Engineer: The target is a GTPase from Oxalicibacterium faecigallinarum: MIPTTLVTGSSSFHRDTAILSQLDPALHTAIILEGLSDGRDVFPSPDVSRIQLHRIAAGCMCCTGNLVMRVTLNRLLRSKPDRLFISVANDLHLAQLRDVLMAPPYDQYLNLTDDLRLP

The starting nanobody, numbered sequentially like the target, is: EVQLVESGGGLVQPGGSLRLSCVGSGRLEDLVYVGWYRQAPGQEPEFLARIFNTGKIKYADSVKGRFTISRDLAKSTVYLQMDYLKPEDTAVYYCNALDEATQRHAWGQGTQVTVSS

In silico complex, binder last:
Amino acid sequence: MIPTTLVTGSSSFHRDTAILSQLDPALHTAIILEGLSDGRDVFPSPDVSRIQLHRIAAGCMCCTGNLVMRVTLNRLLRSKPDRLFISVANDLHLAQLRDVLMAPPYDQYLNLTDDLRLP
Amino acid sequence: EVQLVESGGGLVQPGGSLRLSCVGSGRLEDLVYVGWYRQAPGQEPEFLARIFNTGKIKYADSVKGRFTISRDLAKSTVYLQMDYLKPEDTAVYYCNALDEATQRHAWGQGTQVTVSS
Repeated sequence: MIPTTLVTGSSSFHRDTAILSQLDPALHTAIILEGLSDGRDVFPSPDVSRIQLHRIAAGCMCCTGNLVMRVTLNRLLRSKPDRLFISVANDLHLAQLRDVLMAPPYDQYLNLTDDLRLP
Repeated sequence: EVQLVESGGGLVQPGGSLRLSCVGSGRLEDLVYVGWYRQAPGQEPEFLARIFNTGKIKYADSVKGRFTISRDLAKSTVYLQMDYLKPEDTAVYYCNALDEATQRHAWGQGTQVTVSS
């Protein structure tokens, strides 16, 4: 079971720095970021080699029955990460996302932890 | 944009100790974190330690128990105390930070540490 933390609130920068502060360098960590990836790289280049990082375009995480999220999850689960963080830009659909993560087939692989909620 | 200057590198015998300093041009509280990396010839850069503006500290497993990160806010300085040094610790040591205001990384130019008899 992979500990999975939803990260919400504040800005993408602050959500990214919060994830960085939670990283365990001994673990293979997967991170899903909602938002554009132009020029802001919170994760230092040397650290990126230990991280499986995926970006999903803003608003696409909840579209079409969470299709982009499910495709991304299926790809990530093949690598069998030790830890998963999901950064959510818009929490209007957070309950729907949580339902996807807690339903088959993901309920067999993921263990949702308490959310990391930023002011 | 914050400037970082490392110092304190040099030649030391195996089993010795060395303390590196990283002086920042501004307040450390304005940086998300300050950390240390090293790179030996022909190797990938390696994360060593990081101290966040909250005071939270993270270490790489390879240096836990031998290296200690600390800071002096009044001097805008972050330290890396390195004990029980081994030839394998020979590398260029870099200080790095993430500046909260600019949202960009800053890197020092590095200081050489050589562990040799």

Analyst: Every structure and binding outcome here is predicted by computation, and none is measured.

Engineer: Suppose someone swaps in H105→N in the binder's CDR3. Would that be an upgrade for binding?

Analyst: No, the prediction is more of a wash. Like histidine, asparagine hydrogen-bonds to the backbone of target D41 and V42 and rests against P44. Its own backbone also bonds to D41, and binder Y33 gains a bond to target V42, but without clear benefit. The starting sequence remains the working design.

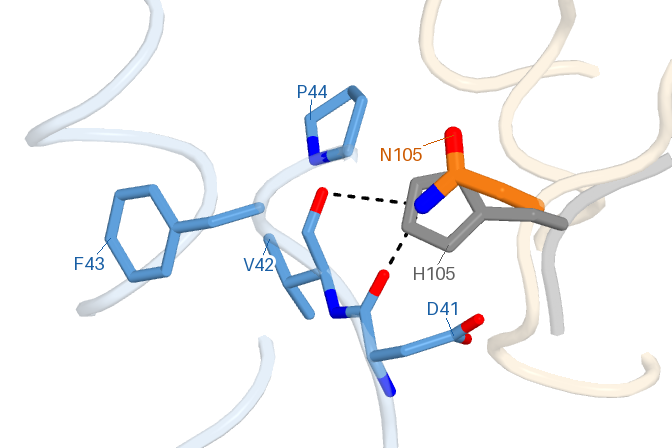
H105→N beside target D41, V42, F43 and P44, with the old side chain gray, the new one orange and target residues blue. Only one of the repeated predictions is pictured each time, with dashes for its possible hydrogen bonds; only those that persist from model to model count as bonds in the text.

Engineer: Does H105→Q weaken or strengthen the association with the target?

Analyst: It is predicted to strengthen it. Glutamine keeps the contacts with target D41 and P44, but bonds to the backbone of F43 in place of V42. Binder Y33 again bonds to target V42, and both Y33 and framework W107 now meet target P44. An amide with more reach than asparagine's seems to suit this loop. This becomes the working design.

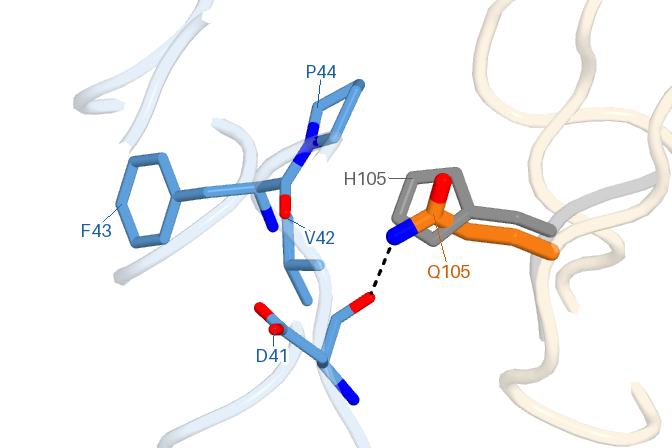
H105→Q beside target D41, V42, F43 and P44.

Engineer: True or false: L98→A/D99→S, in CDR3, strengthens binding.

Analyst: False; predicted binding gets much weaker. Binder L98 nestles against target F13 and V42, whereas alanine only grazes F13. Position 99 is marginal with either residue. Lost hydrophobic contact is the likely cause, though the swaps aren't separated.

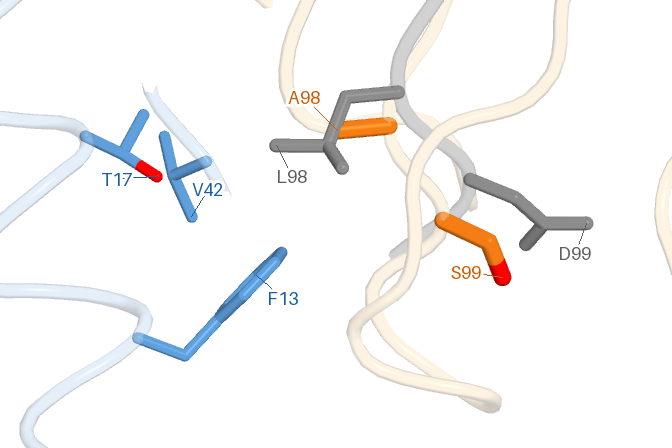
L98→A/D99→S with target F13, T17 and V42.

Engineer: Would Y33→L/N96→R be an upgrade?

Analyst: No, a large predicted downgrade, with no reliable placement of the binder. In CDR1, Y33 touches target L20 and P44 and bonds to the V42 backbone, which leucine's side chain cannot do. N96, in CDR3, only brushes target P44, and arginine might crowd that spot. Either swap could be responsible.

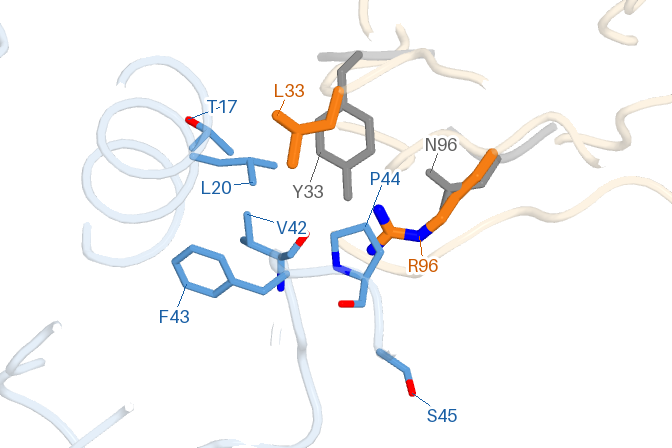
Y33→L/N96→R laid onto the earlier design's pose, with target T17, L20, V42, F43, P44 and S45.

Engineer: Does Q103→E, in CDR3, weaken or strengthen the association?

Analyst: It weakens it in the prediction. Binder Q103 lies against target F13 and R40 and hydrogen-bonds to R40. Glutamate keeps both neighbors and turns that bond into a salt bridge, so the contacts don't explain the loss. Possibly the pairing fails to repay the cost of taking a charge out of water.

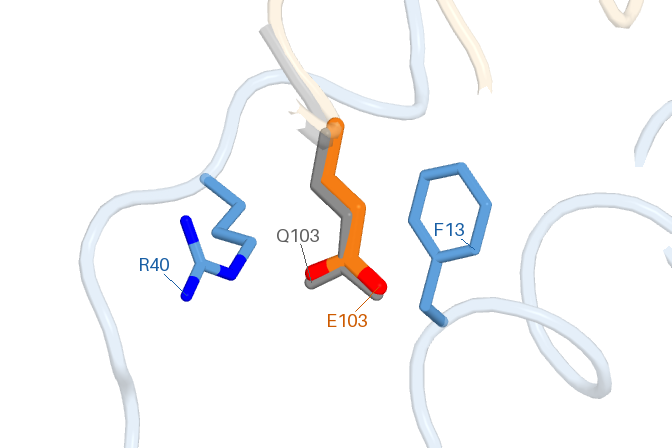
Q103→E with target F13 and R40.

Engineer: True or false: Q103→L/Q105→M strengthens binding.

Analyst: False; binding is expected to be much weaker, and no trustworthy pose emerges. These hydrophobic side chains cannot reproduce the glutamines' hydrogen bonds, from 103 to target R40 and from 105 to the D41 and F43 backbone. That may be the problem, but the blame can't be divided.

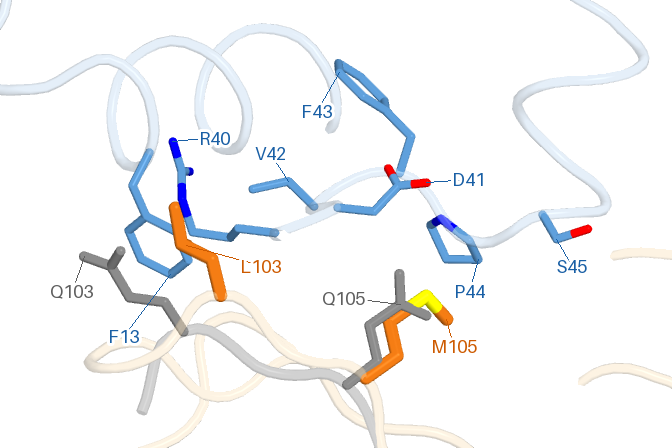
Q103→L/Q105→M laid onto the earlier design's pose, with target F13, R40, D41, V42, F43, P44 and S45.

Engineer: Suppose we take K58→V/Y59→F in CDR2. Is that an upgrade?

Analyst: Yes, a predicted upgrade. Binder K58 hydrogen-bonds to the backbone of target L23; valine gives that up and sits against P25. Position 59 only skims P25, as tyrosine or phenylalanine. A compact nonpolar group against proline may be worth more than a flexible lysine's bond, though neither swap is tested alone. Both join Q105 in the working design.

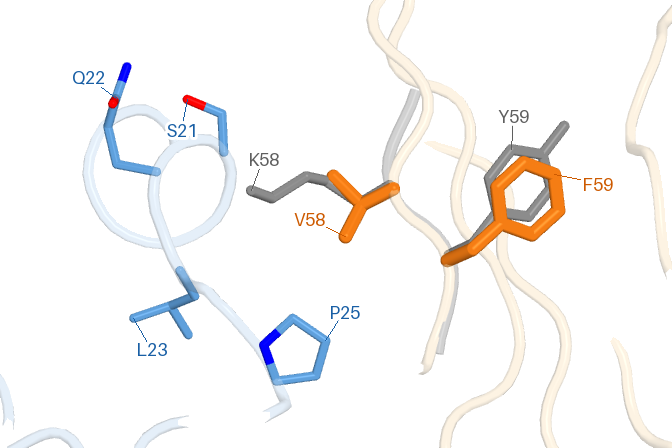
K58→V/Y59→F with target S21, Q22, L23 and P25.

Engineer: Does V58→K/Q103→E weaken or strengthen the association?

Analyst: The prediction has it weakening sharply. Lysine recovers the bond to target L23 but loses P25, and binder W107 slips off target P44. Residue 103 touches F13 before and after, with no salt bridge to R40 this time. The result fits a preference for valine at 58, but Q103→E is already unfavorable by itself.

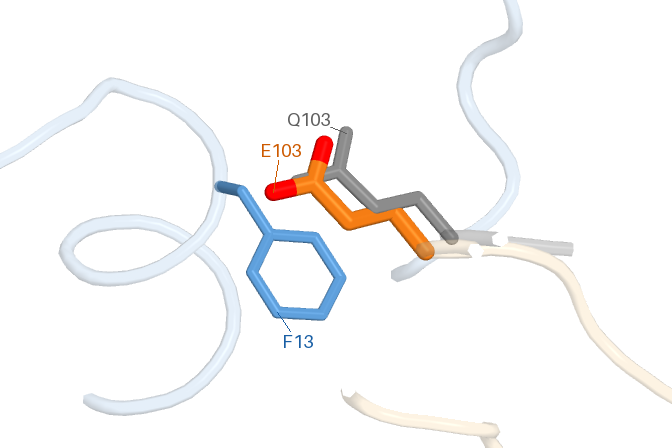
The Q103→E swap with target F13.

Engineer: True or false: D99→V/Q105→W strengthens binding.

Analyst: False; modelled binding falls steeply. In the current working design, Q105 bonds to the backbone of target R40, D41 and F43. Tryptophan merely leans on D41 and V42, while V99 loses aspartate's faint touch on F13. Binder Y33 lets go of target V42 and P44, and Y37 also leaves P44. Binder E100 gains a bond to target H14, but binder R104 comes near the like-charged target R40. The bulky ring probably disrupts the loop contacts, though V99 may contribute.

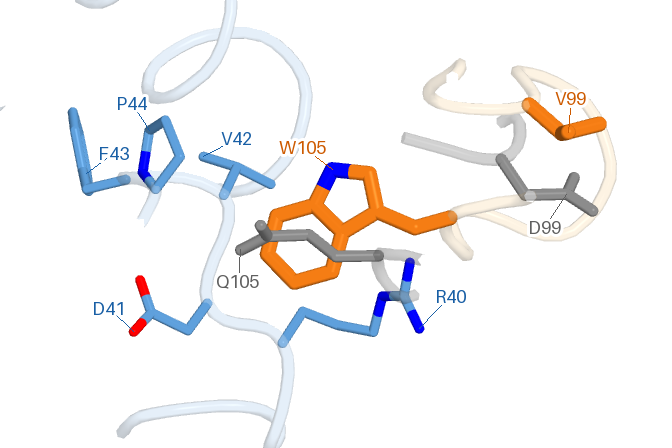
D99→V/Q105→W with target R40, D41, V42, F43 and P44.

Engineer: Would V32→Y/E100→I, in CDR1 and CDR3, be an upgrade?

Analyst: No, a large downgrade is predicted. Tyrosine keeps valine's contacts with target F13 and T17 and adds a hydrogen bond to H14. Isoleucine loses the light contact that E100 has with F13 and H14. Those changes alone don't account for so large a drop.

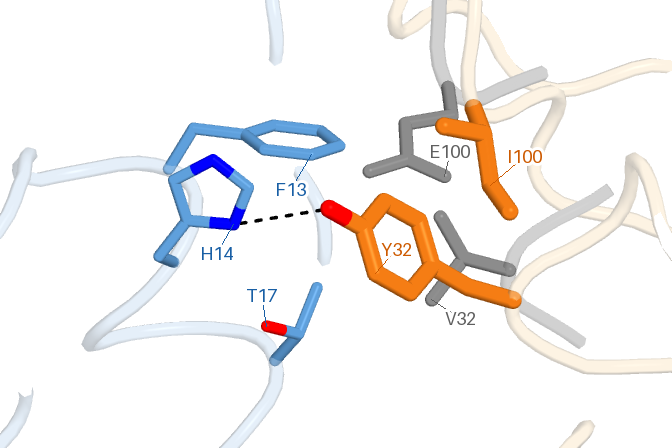
V32→Y/E100→I with target F13, H14 and T17.

Engineer: Does Q105→T weaken or strengthen the association?

Analyst: It is expected to weaken it greatly. Threonine hardly reaches target D41, and glutamine's backbone bonds and P44 contact disappear. Binder Y33 also loses target V42 and P44, and binder Y37 stops resting against target D47. Polarity alone seems insufficient: a short, branched side chain apparently can't reach the loop as histidine, asparagine and glutamine do.

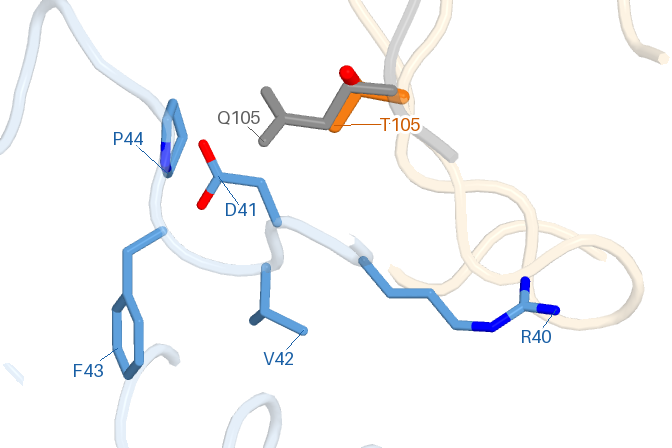
Q105→T with target R40, D41, V42, F43 and P44.

Engineer: True or false: Y33→T strengthens binding.

Analyst: False; computed binding gets weaker. Tyrosine spans target L20 and P44 and bonds to the V42 backbone, while threonine retains only a glancing contact with L20. Binder Q105 shifts its bond from target F43 to V42, and binder W107 loses P44. The long aromatic side chain appears to bridge the target's helix and loop.

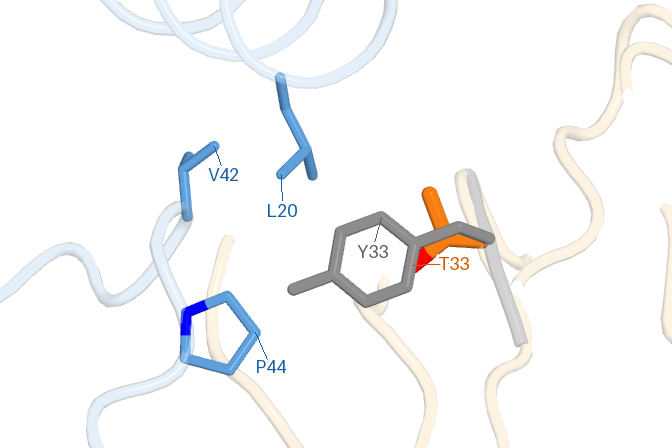
Y33→T with target L20, V42 and P44.

Engineer: Suppose someone swaps in V32→L. An upgrade?

Analyst: No, it's predicted to be a wash. Leucine meets target F13 and T17 just as valine does, so this helix face seems to accept a slightly larger aliphatic group without rewarding it. The working design keeps valine.

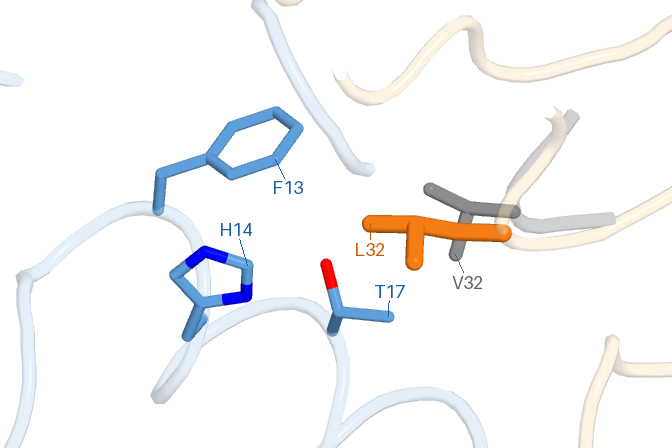
V32→L with target F13, H14 and T17.

Engineer: Does V32→Y alone weaken or strengthen the association?

Analyst: It weakens the predicted association greatly. The binder shifts its pose, and tyrosine loses target F13 and scarcely meets T17. The ring is probably too bulky to sit well where valine and leucine do. This swap could also be enough to explain the V32→Y/E100→I result, despite the hydrogen bond seen there.

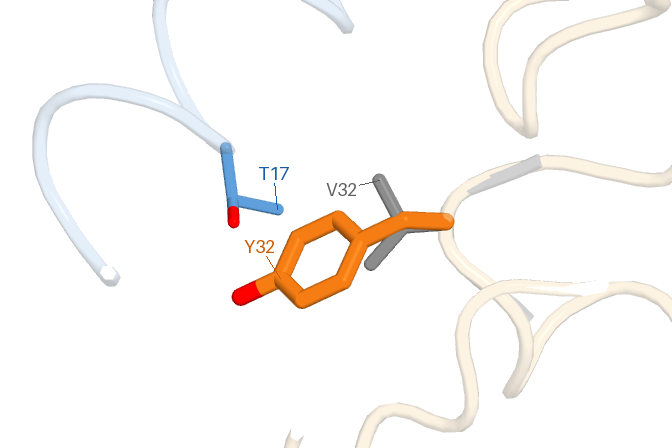
V32→Y with target T17, the old binder laid onto the new pose.

Engineer: True or false: Q103→M/Q105→A strengthens binding.

Analyst: False; expected binding is far weaker, and the complex can't be modelled with confidence. Methionine could plausibly replace Q103 against target F13, but alanine's side chain can't bond to the R40, D41 and F43 backbone. Given the threonine result, losing Q105 is the likelier cause, though that is an inference.

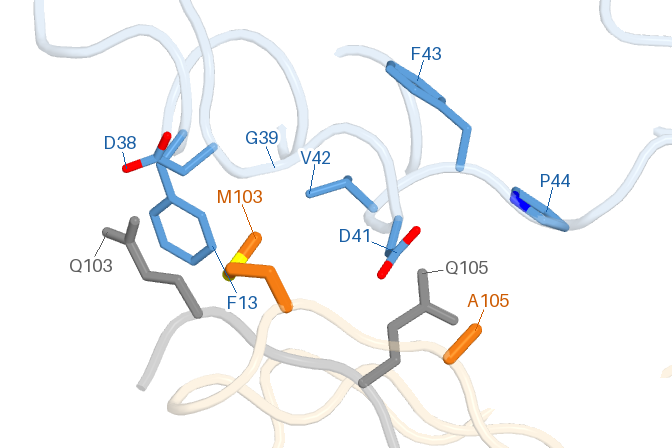
Q103→M/Q105→A with target F13, D38, G39, D41, V42, F43 and P44.

Engineer: Would L98→K/E100→N be an upgrade?

Analyst: No, a severe predicted downgrade, with no dependable pose. Lysine would bring a charge to the spot where binder L98 meets the hydrophobic target residues F13 and V42. E100 is only lightly engaged with F13 and H14, so I suspect the lysine more, but the pair leaves that open.

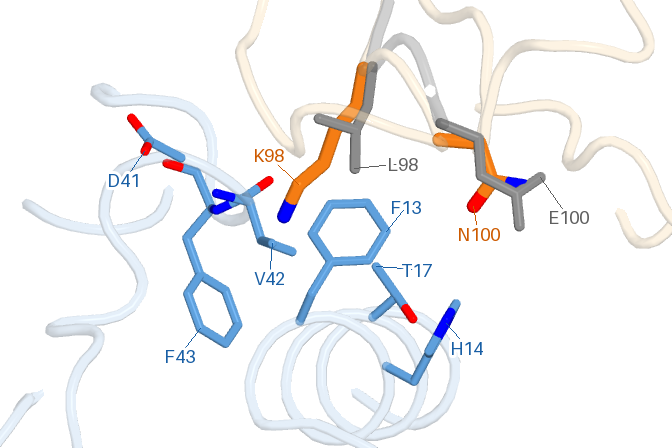
L98→K/E100→N laid onto the earlier design's pose, with target F13, H14, T17, D41, V42 and F43.

Engineer: Does R50→Q/Q105→T weaken or strengthen the association?

Analyst: It weakens it heavily in the prediction, leaving the binder's position uncertain. R50, in CDR2, lies against target L20 and forms a salt bridge with D47, which neutral glutamine cannot do. But Q105→T is very damaging alone, so this says little about what R50 is worth.

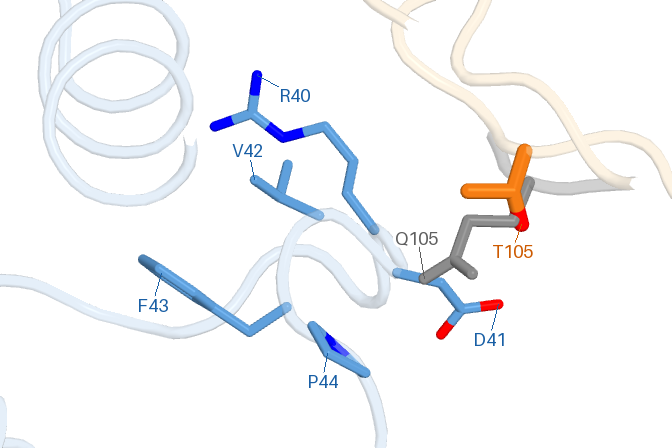
The Q105→T swap with target R40, D41, V42, F43 and P44.

Engineer: Which design comes out best overall?

Analyst: The one carrying H105→Q/K58→V/Y59→F. It is predicted to bind far better than the start, with moderate confidence in its interface.

Its sequence is: EVQLVESGGGLVQPGGSLRLSCVGSGRLEDLVYVGWYRQAPGQEPEFLARIFNTGKIVFADSVKGRFTISRDLAKSTVYLQMDYLKPEDTAVYYCNALDEATQRQAWGQGTQVTVSS

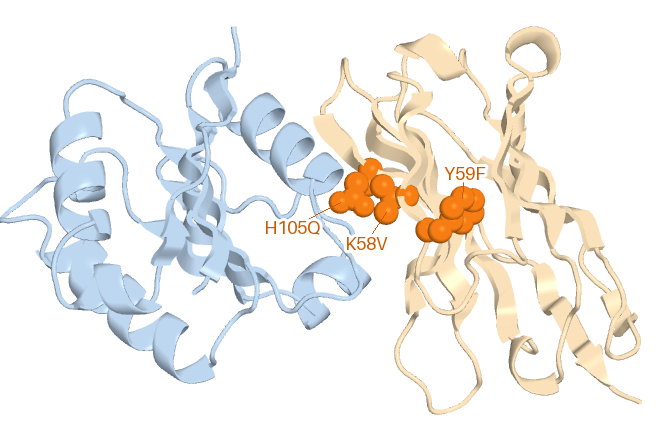
The whole final complex, with the target pale blue, the binder pale orange and side chains that differ from the start as orange spheres.

Engineer: So what does this target want from a binder?

Analyst: The predictions favor glutamine at binder position 105, bonding to the backbone of the target's R40–F43 loop, and tyrosine at 33, bridging target L20, V42 and P44. Around target F13 they favor valine or leucine at 32, neutral glutamine at 103 and probably leucine at 98. Near target P25 they favor valine at 58 together with phenylalanine at 59.

Other binder contacts persist without being tested singly. R50 and Y37 bond to target D47, F52 and K56 hold the L20–S21 stretch, and framework P45, F47 and W107 cover the target's prolines.

The predictions argue against tyrosine at 32, threonine at 33 or 105, and glutamate at 103. From paired swaps only, they also discourage hydrophobic replacements at 105 and a tiny or charged residue at 98. An extra hydrogen bond or salt bridge is no guarantee of better predicted binding here; the side chain's size and reach seem to matter more.